# Mutations in a minibinder against the copper chaperone PCu(A)C

The surface covered by the binder on PCu(A)C, a copper chaperone from Pseudoalteromonas, is built from β-strands and neighbouring loops. It mixes aliphatic and aromatic side chains with polar groups and exposed backbone.

Target sequence: MYKRIMSALWMLLAVQSQAAEEALTIDSVVPSHMELAFPNDAKVYPDSSDFTVLNTVLMSNDSGERFATVTLKNQSSGRRTLTQKHLLALTANGQRIMPMELSEHFNGGETLSLTLSFGESKFPLLQVYTRN

Starting binder of 65 residues: QNPFPFFSAEQREYVINILARYFTRAKLTKEEIEEYLKELKENGWSPEQMALAEEAAKRVIEARQ

Here is the predicted structure of the unmutated complex.
Amino acid sequence: MYKRIMSALWMLLAVQSQAAEEALTIDSVVPSHMELAFPNDAKVYPDSSDFTVLNTVLMSNDSGERFATVTLKNQSSGRRTLTQKHLLALTANGQRIMPMELSEHFNGGETLSLTLSFGESKFPLLQVYTRN
Amino acid sequence: QNPFPFFSAEQREYVINILARYFTRAKLTKEEIEEYLKELKENGWSPEQMALAEEAAKRVIEARQ
Repeated sequence: MYKRIMSALWMLLAVQSQAAEEALTIDSVVPSHMELAFPNDAKVYPDSSDFTVLNTVLMSNDSGERFATVTLKNQSSGRRTLTQKHLLALTANGQRIMPMELSEHFNGGETLSLTLSFGESKFPLLQVYTRN
Repeated sequence: QNPFPFFSAEQREYVINILARYFTRAKLTKEEIEEYLKELKENGWSPEQMALAEEAAKRVIEARQ
């Protein structure tokens, strides 16, 4: 009896360990129209763009790496390229950080969902945003 | 008069819940939570922002009892 339980637990741990390298746990879904007014004394802003964030799911793994799956729309009729400079995340200590380097092409009016990496952080993410 | 620019009730609860989940998942001790709060204050969190973090800490510590 205990050997079967230990074997099942070990297989569950092995599967979880293998999945944990890629597995993301949802920390939060950012409510629609959420606007957090943290001080911005350093005046850190995303580059202006035609991208609008429609939805954000904040995630992390067991290593404390922070991610966000962000649904973005290119509001323009022309092709646009999204880069890390167009995005910022607000961390729980009030810092503003860019995602790791990215380049994603959007056709005019296109909506895409992307998983962005922000690296390891002691502080969870609160919000991801663009600037128009 | 200025209810924003800081936080609505929904925004307060959102921040409190994210911090509380973080304290729980990271298994921070009471002392580690207090050190985290001190770091937020040193990083320039306002009294209103600190009240959110303190509420998150209170909820986590009380849930452990």

All structures and outcomes described here were computed, and none was measured in an experiment. At each step, a script mutated the best binder so far, called the parent, and the variant was compared with it. Mutated positions always refer to the binder.

## Step 1: F to I at position 6, F to L at position 7

The ranking was essentially unchanged. Both mutations replaced aromatic rings in the N-terminal loop with aliphatic groups, but neither binder could be placed reliably on the target. The starting design remained the parent.

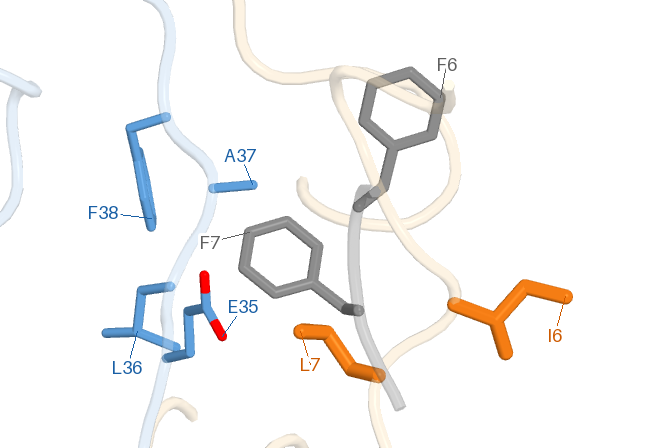
Binder I6 and L7 are shown with target L36, A37 and F38, with old side chains gray, new ones orange and target residues blue. Each close-up shows one of several predicted models, with close polar atoms joined by dashes; a bond that most other predictions lack is treated as absent in the text.

## Step 2: F to Y at position 4, Y to F at position 14, I to V at position 18

This variant ranked level with the parent and was set aside. Adding a hydroxyl to the loop, while removing a hydroxyl and a methyl group from helix 1, left the binding mode uncertain.

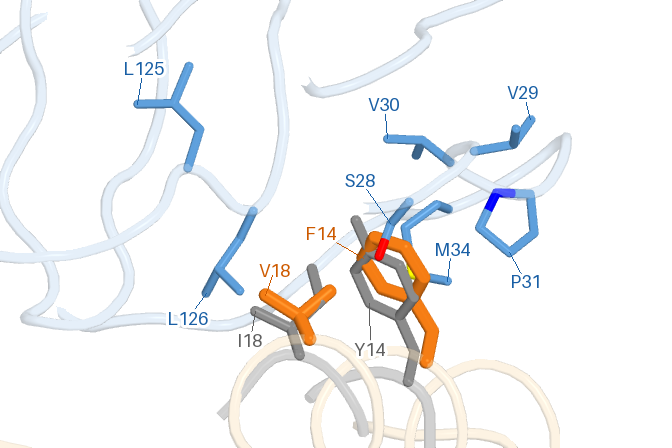
Binder F14 and V18 are shown with target S28, V30, M34 and L126.

## Step 3: E to M at position 10, I to K at position 18

Predicted affinity decreased, and the pair was dropped. Helix 1 lost an acid and exchanged a hydrophobic residue for a basic one, but no dependable contacts were available to explain the decline.

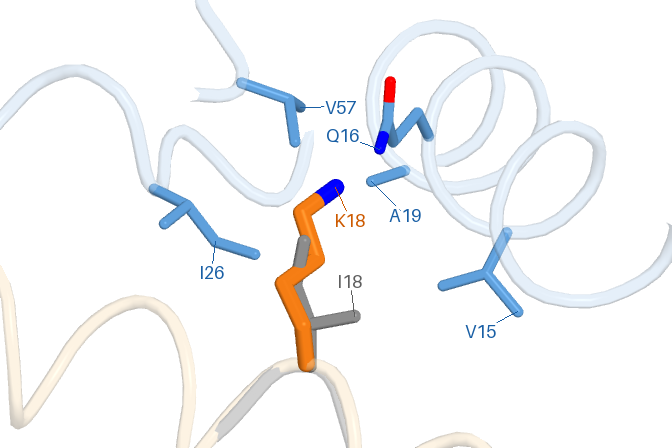
I to K at position 18 is shown with target V15, Q16 and I26, the old binder overlaid on the new pose.

## Step 4: F to L at position 4, Y to F at position 14

The predicted effect was neutral, so the parent stayed. A smaller loop residue and a less polar ring on helix 1 still gave no well-defined complex.

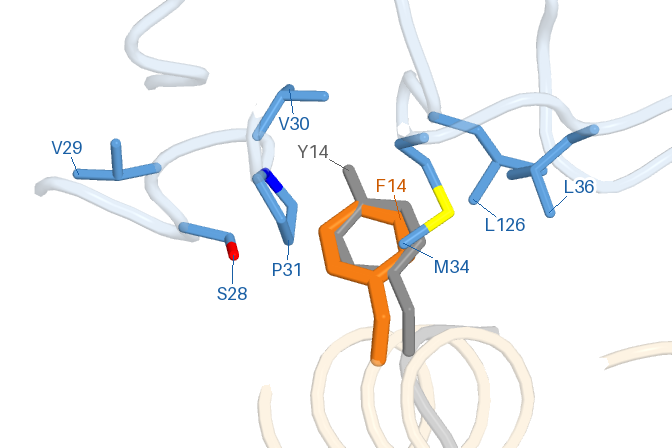
Y to F at position 14 is shown with target V30, P31 and M34.

## Step 5: N to S at position 43, I to L at position 61

The ranking hardly moved, and neither mutation was kept. These conservative exchanges in helices 2 and 3 left the binder's placement unresolved.

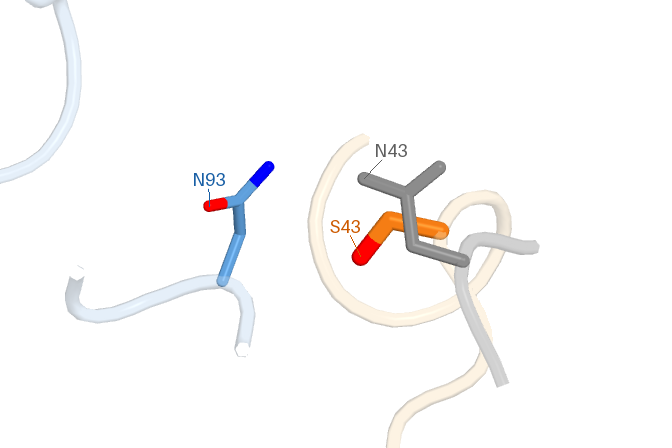
N to S at position 43 is shown with target N93.

## Step 6: Y to H at position 22, Y to F at position 36

Predicted affinity increased greatly, and the variant became the parent. A defined complex emerged, in which H22 on helix 1 hydrogen-bonded to the backbone of target K122 and rested against target P124. On helix 2, F36 met target F123. Removing the hydroxyl may have suited that nonpolar neighbour, although the contributions of the two mutations could not be separated.

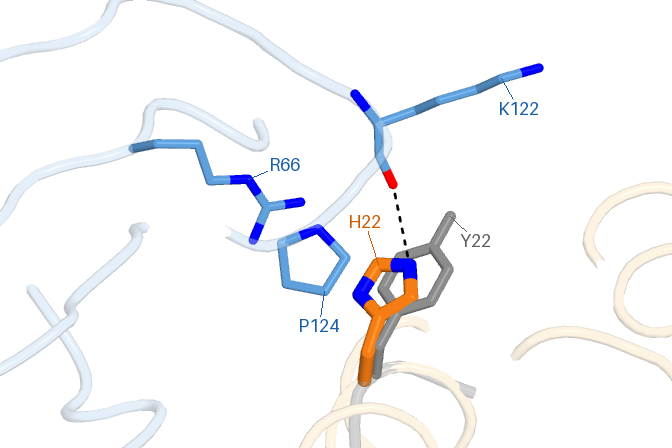
Y to H at position 22 is shown with target R66, K122 and P124.

## Step 7: Q to D at position 11, H to Y at position 22

The pair ranked lower and was discarded. On helix 1, Q11 had touched target M34 and L36 and hydrogen-bonded to the backbone of target E35, whereas the shorter D11 reached only M34. Y22 reproduced the histidine's contacts, which suggested that the cost lay mainly at position 11.

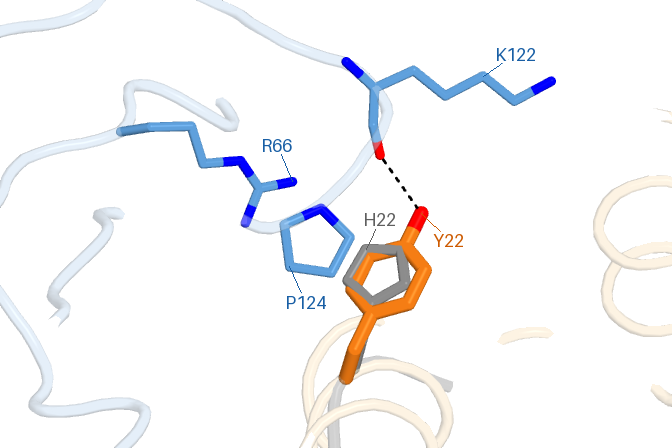
H to Y at position 22 is shown with target K122 and P124.

## Step 8: Q to N at position 11, E to D at position 39

These mutations were predicted to impair binding and were not retained. N11 also reached only target M34. On helix 2, D39 preserved the salt bridge to target K122 and the contact with target F123, while binder R21 gained packing against target D27. Since an amide and an acid at position 11 lost the same contacts, insufficient length was a plausible cause.

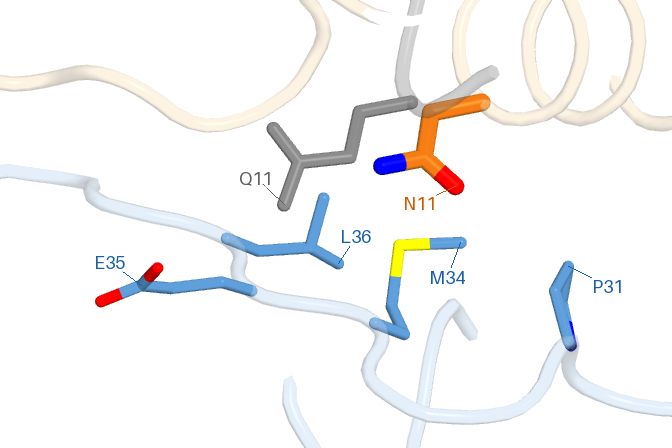
Q to N at position 11 is shown with target M34, E35 and L36.

## Step 9: I to V at position 18

The predicted effect was positive, and V18 was carried forward. On helix 1, isoleucine had lain against target S28 and L126, whereas valine lay against target P124 and L126. Binder Y14 also gained a hydrogen bond to target S28. The smaller side chain probably let the helix fit this hydrophobic patch better. The same mutation had brought no evident gain in step 2, with other mutations and a different parent.

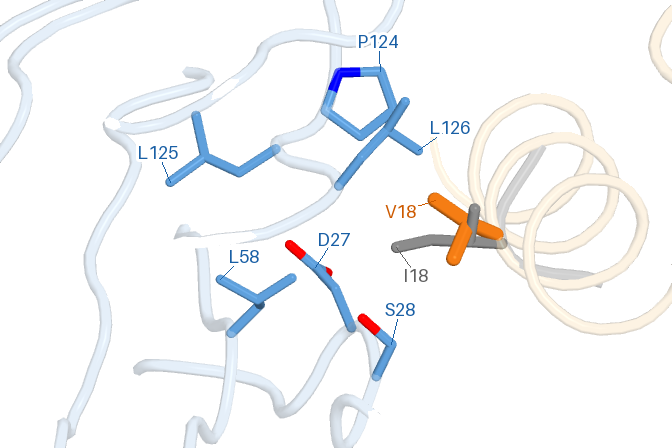
I to V at position 18 is shown with target S28, P124 and L126.

## Step 10: H to M at position 22, E to Y at position 39

Predicted affinity decreased sharply, and the parent stood. The variant no longer had a reliable placement. Methionine could not donate the histidine's hydrogen bond to the backbone of target K122, nor could tyrosine form the glutamate's salt bridge with that lysine. Either loss may have been responsible.

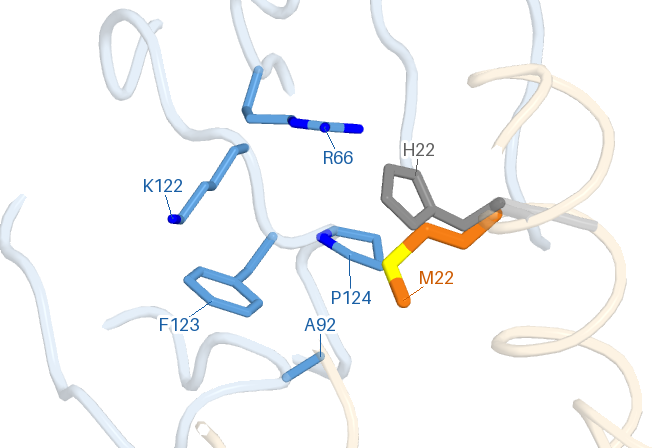
H to M at position 22 is shown with target K122 and P124, the variant overlaid on the parent's pose.

## Step 11: R to H at position 21, Q to Y at position 49

This variant ranked higher and replaced the parent. On helix 1, R21 had hydrogen-bonded to the backbone of target D27, while H21 bonded to its side chain. On helix 3, Y49 stayed against target F38 and bonded to the backbone of target A92 instead of A37. Binder R25 traded the backbone of target I26 for contacts with target S60, and binder Y14 lost target S28. A ring with a polar tip plausibly suited F38 and the nearby backbone, but neither mutation was tested alone.

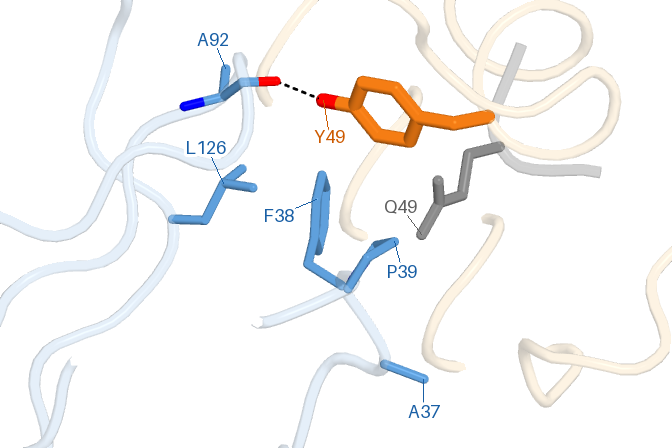
Q to Y at position 49 is shown with target A37, F38 and A92.

## Step 12: F to M at position 7, H to N at position 22, F to V at position 36

The predicted effect was strongly negative, and all three were dropped. In the loop, F7 had packed against target L36 and F38, but M7 only grazed L36. N22 kept target P124 and added a hydrogen bond to target R66, while V36 still met target F123. Lost aromatic surface may have mattered, though the contacts only partly explained so large a decline.

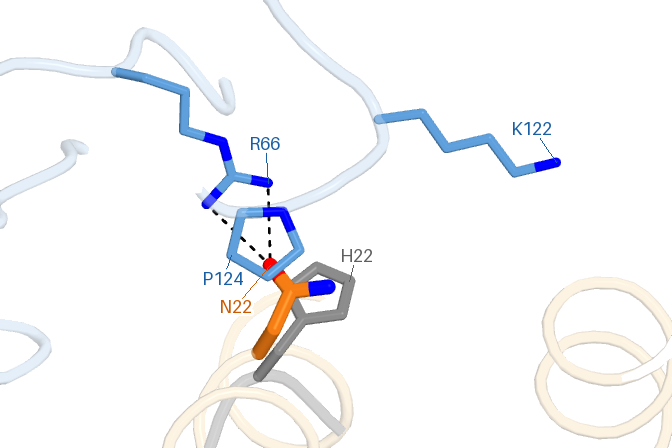
H to N at position 22 is shown with target R66 and P124.

## Step 13: L to Y at position 40, Y to F at position 49

Predicted affinity decreased, leaving the parent in place. On helix 2, L40 had touched target N93, and Y40 extended this to target A92 and F123. It also hydrogen-bonded to the A92 backbone, a bond that F49 could no longer make. The added contacts brought no net benefit, perhaps because the hydroxyl was better placed at position 49 or Y40 was too bulky.

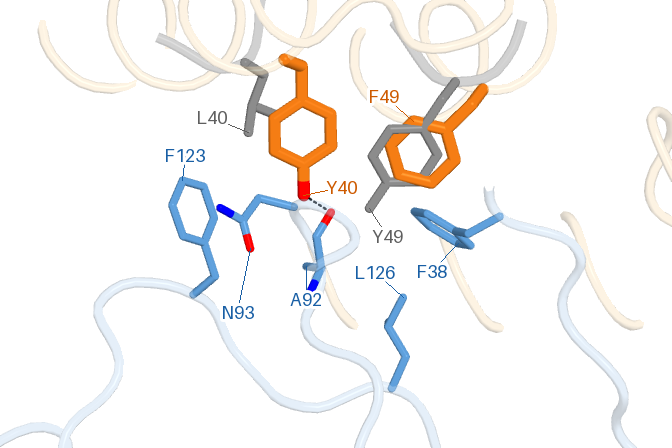
Binder Y40 and F49 are shown with target F38, A92, N93 and F123.

## Step 14: Q to E at position 11, W to V at position 45

The pair was predicted to improve binding and was adopted. E11 gave up the backbone hydrogen bond to target E35 but touched target L36 as well as M34, consistent with reach mattering more than that bond. In the loop after helix 2, W45 had covered target A92 and N93 and bonded to the N93 backbone, whereas V45 merely brushed target F38 and N93. Binder R25 also lost packing against target S60. These mostly diminished contacts did not explain the gain.

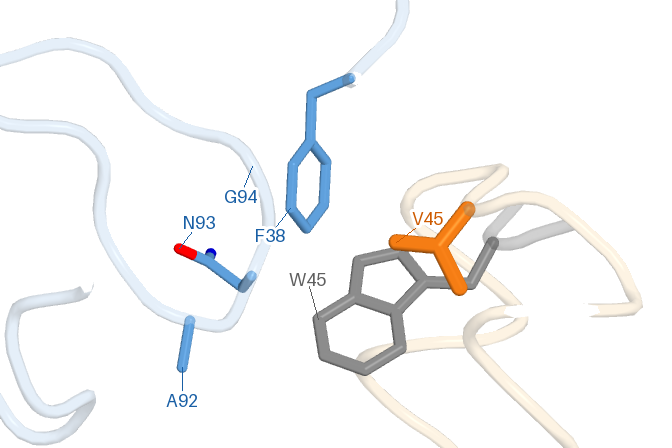
W to V at position 45 is shown with target F38, A92 and N93.

## Step 15: F to L at position 36

Predicted affinity was about the same, and F36 was retained. Leucine contacted target F123 as phenylalanine had, suggesting that a sizeable hydrophobic group sufficed without an aromatic ring.

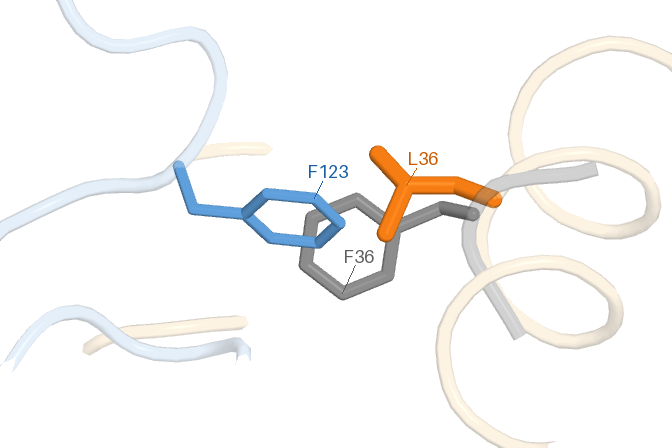
F to L at position 36 is shown with target F123.

## Step 16: Y to E at position 14, V to F at position 15, R to M at position 25

The variant ranked far lower and was rejected. With these changes to helix 1, its binding mode became uncertain. Y14 had nestled among target V30, P31, M34 and L126, bonding to the L126 backbone, and binder V15 had touched target L36. R25 had made hydrogen bonds to target T25 and S60 and salt bridges to target D27 and D62. Charge in a hydrophobic patch, crowding and the loss of polar partners were all possible causes.

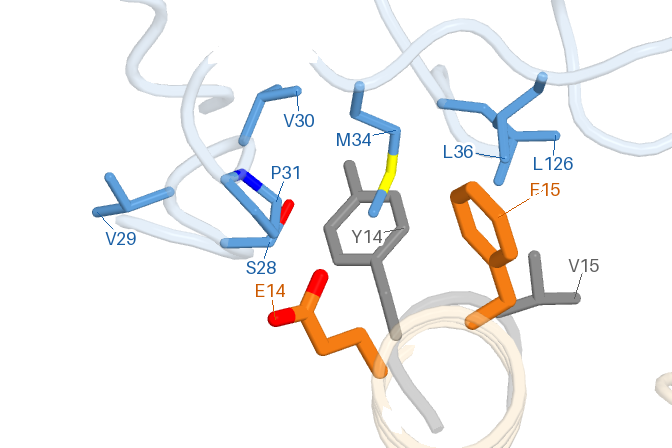
Binder E14 and F15 are shown with target V30, M34, L36 and L126, the variant overlaid on the parent's pose.

## Step 17: F to E at position 6, R to K at position 25, P to D at position 47

Predicted affinity increased, and all three mutations were kept. K25 preserved the bonds to target T25, S60 and D27, but lost target D62 and the S60 backbone. E6 scarcely reached target A37, where F6 had rested, and position 47 on helix 3 made no persistent contact before or after. The interface offered no clear explanation, although acidic residues may have suited these peripheral sites.

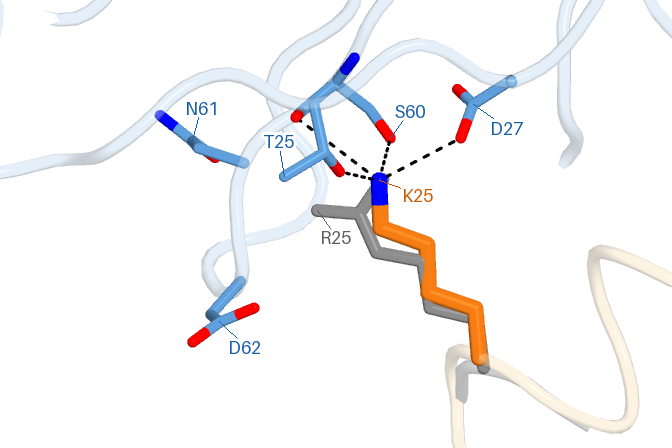
R to K at position 25 is shown with target T25, D27, S60 and D62.

## Step 18: F to M at position 7, F to M at position 36, V to A at position 45

The predicted effect was negative, so the parent was kept. M7 loosened the contact with target L36, M36 held target F123 but lost P124, and A45 fell short of target N93. Binder Y49 also lost packing against target A92. Thinner packing across several sites was the likely cause.

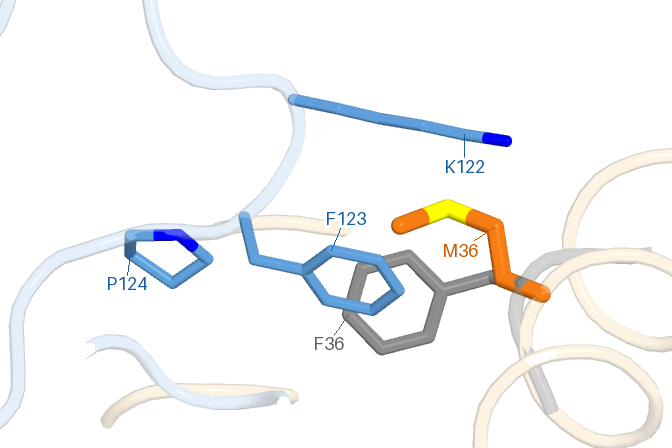
F to M at position 36 is shown with target F123 and P124.

## Step 19: K to F at position 25, E to Y at position 39

These mutations were predicted to impair binding severely and were discarded. The complex could no longer be modelled with confidence. Uncharged rings could not replace the salt bridges from K25 to target D27 and from E39 to target K122. As in steps 10 and 16, this implicated charge pairing without isolating either position.

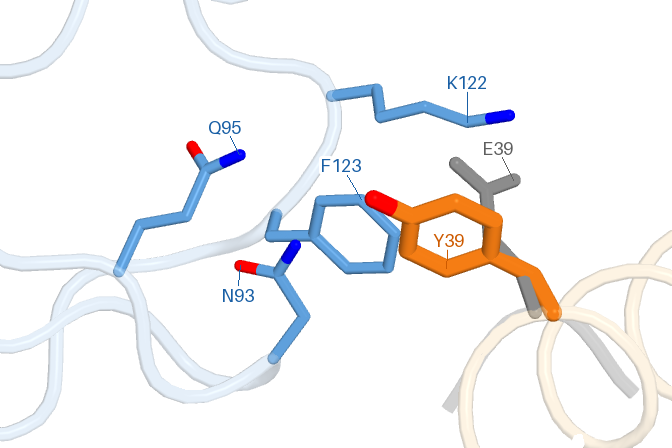
E to Y at position 39 is shown with target K122 and F123, the variant overlaid on the parent's pose.

## The final design and the target's preferences

The best design was the one from step 17, which ranked far higher than the start and had a confidently predicted interface. It carried the new residues E6, E11, V18, H21, H22, K25, F36, V45, D47 and Y49.

Final sequence: QNPFPEFSAEEREYVINVLAHHFTKAKLTKEEIEEFLKELKENGVSDEYMALAEEAAKRVIEARQ

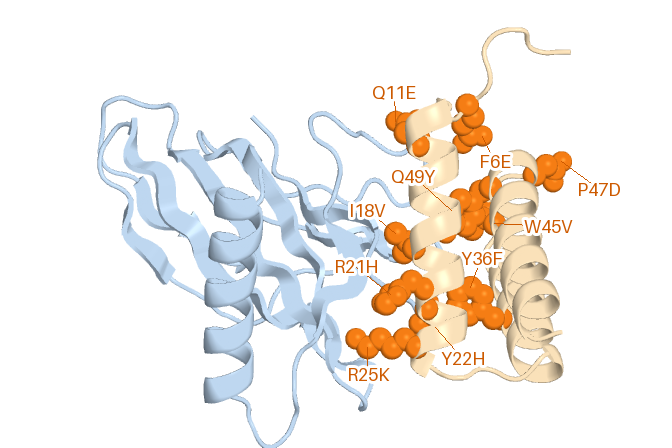
The final complex is shown with the target pale blue, the binder pale orange and the side chains that differ from the start as orange spheres.

The predictions favored a hydrophobic centre built around helix 1. Binder Y14 lay among target V30, P31, M34 and L126, while binder F7 and V15 covered target L36. A small branched residue suited position 18, against target P124 and L126, and this was the only gain traced to a single mutation. From the other helices, the models favored F or L at position 36 against target F123, and Y at position 49 to meet both target F38 and the A92 backbone. Binder L40 and V45 bordered target N93.

Around that centre, the favored designs offered complementary polar groups: H21 and a basic residue at position 25 for target D27, H22 for the backbone of target K122, and an acid at position 39 for that lysine's charge. At position 11, they had the length of Q or E.

The predictions argued against shortening position 11, placing charge at 14 or 18, replacing F7 with methionine, and removing the charges at 25 or 39. Each of these cautions rests on variants with several mutations, so its assignment to a single position remains an inference.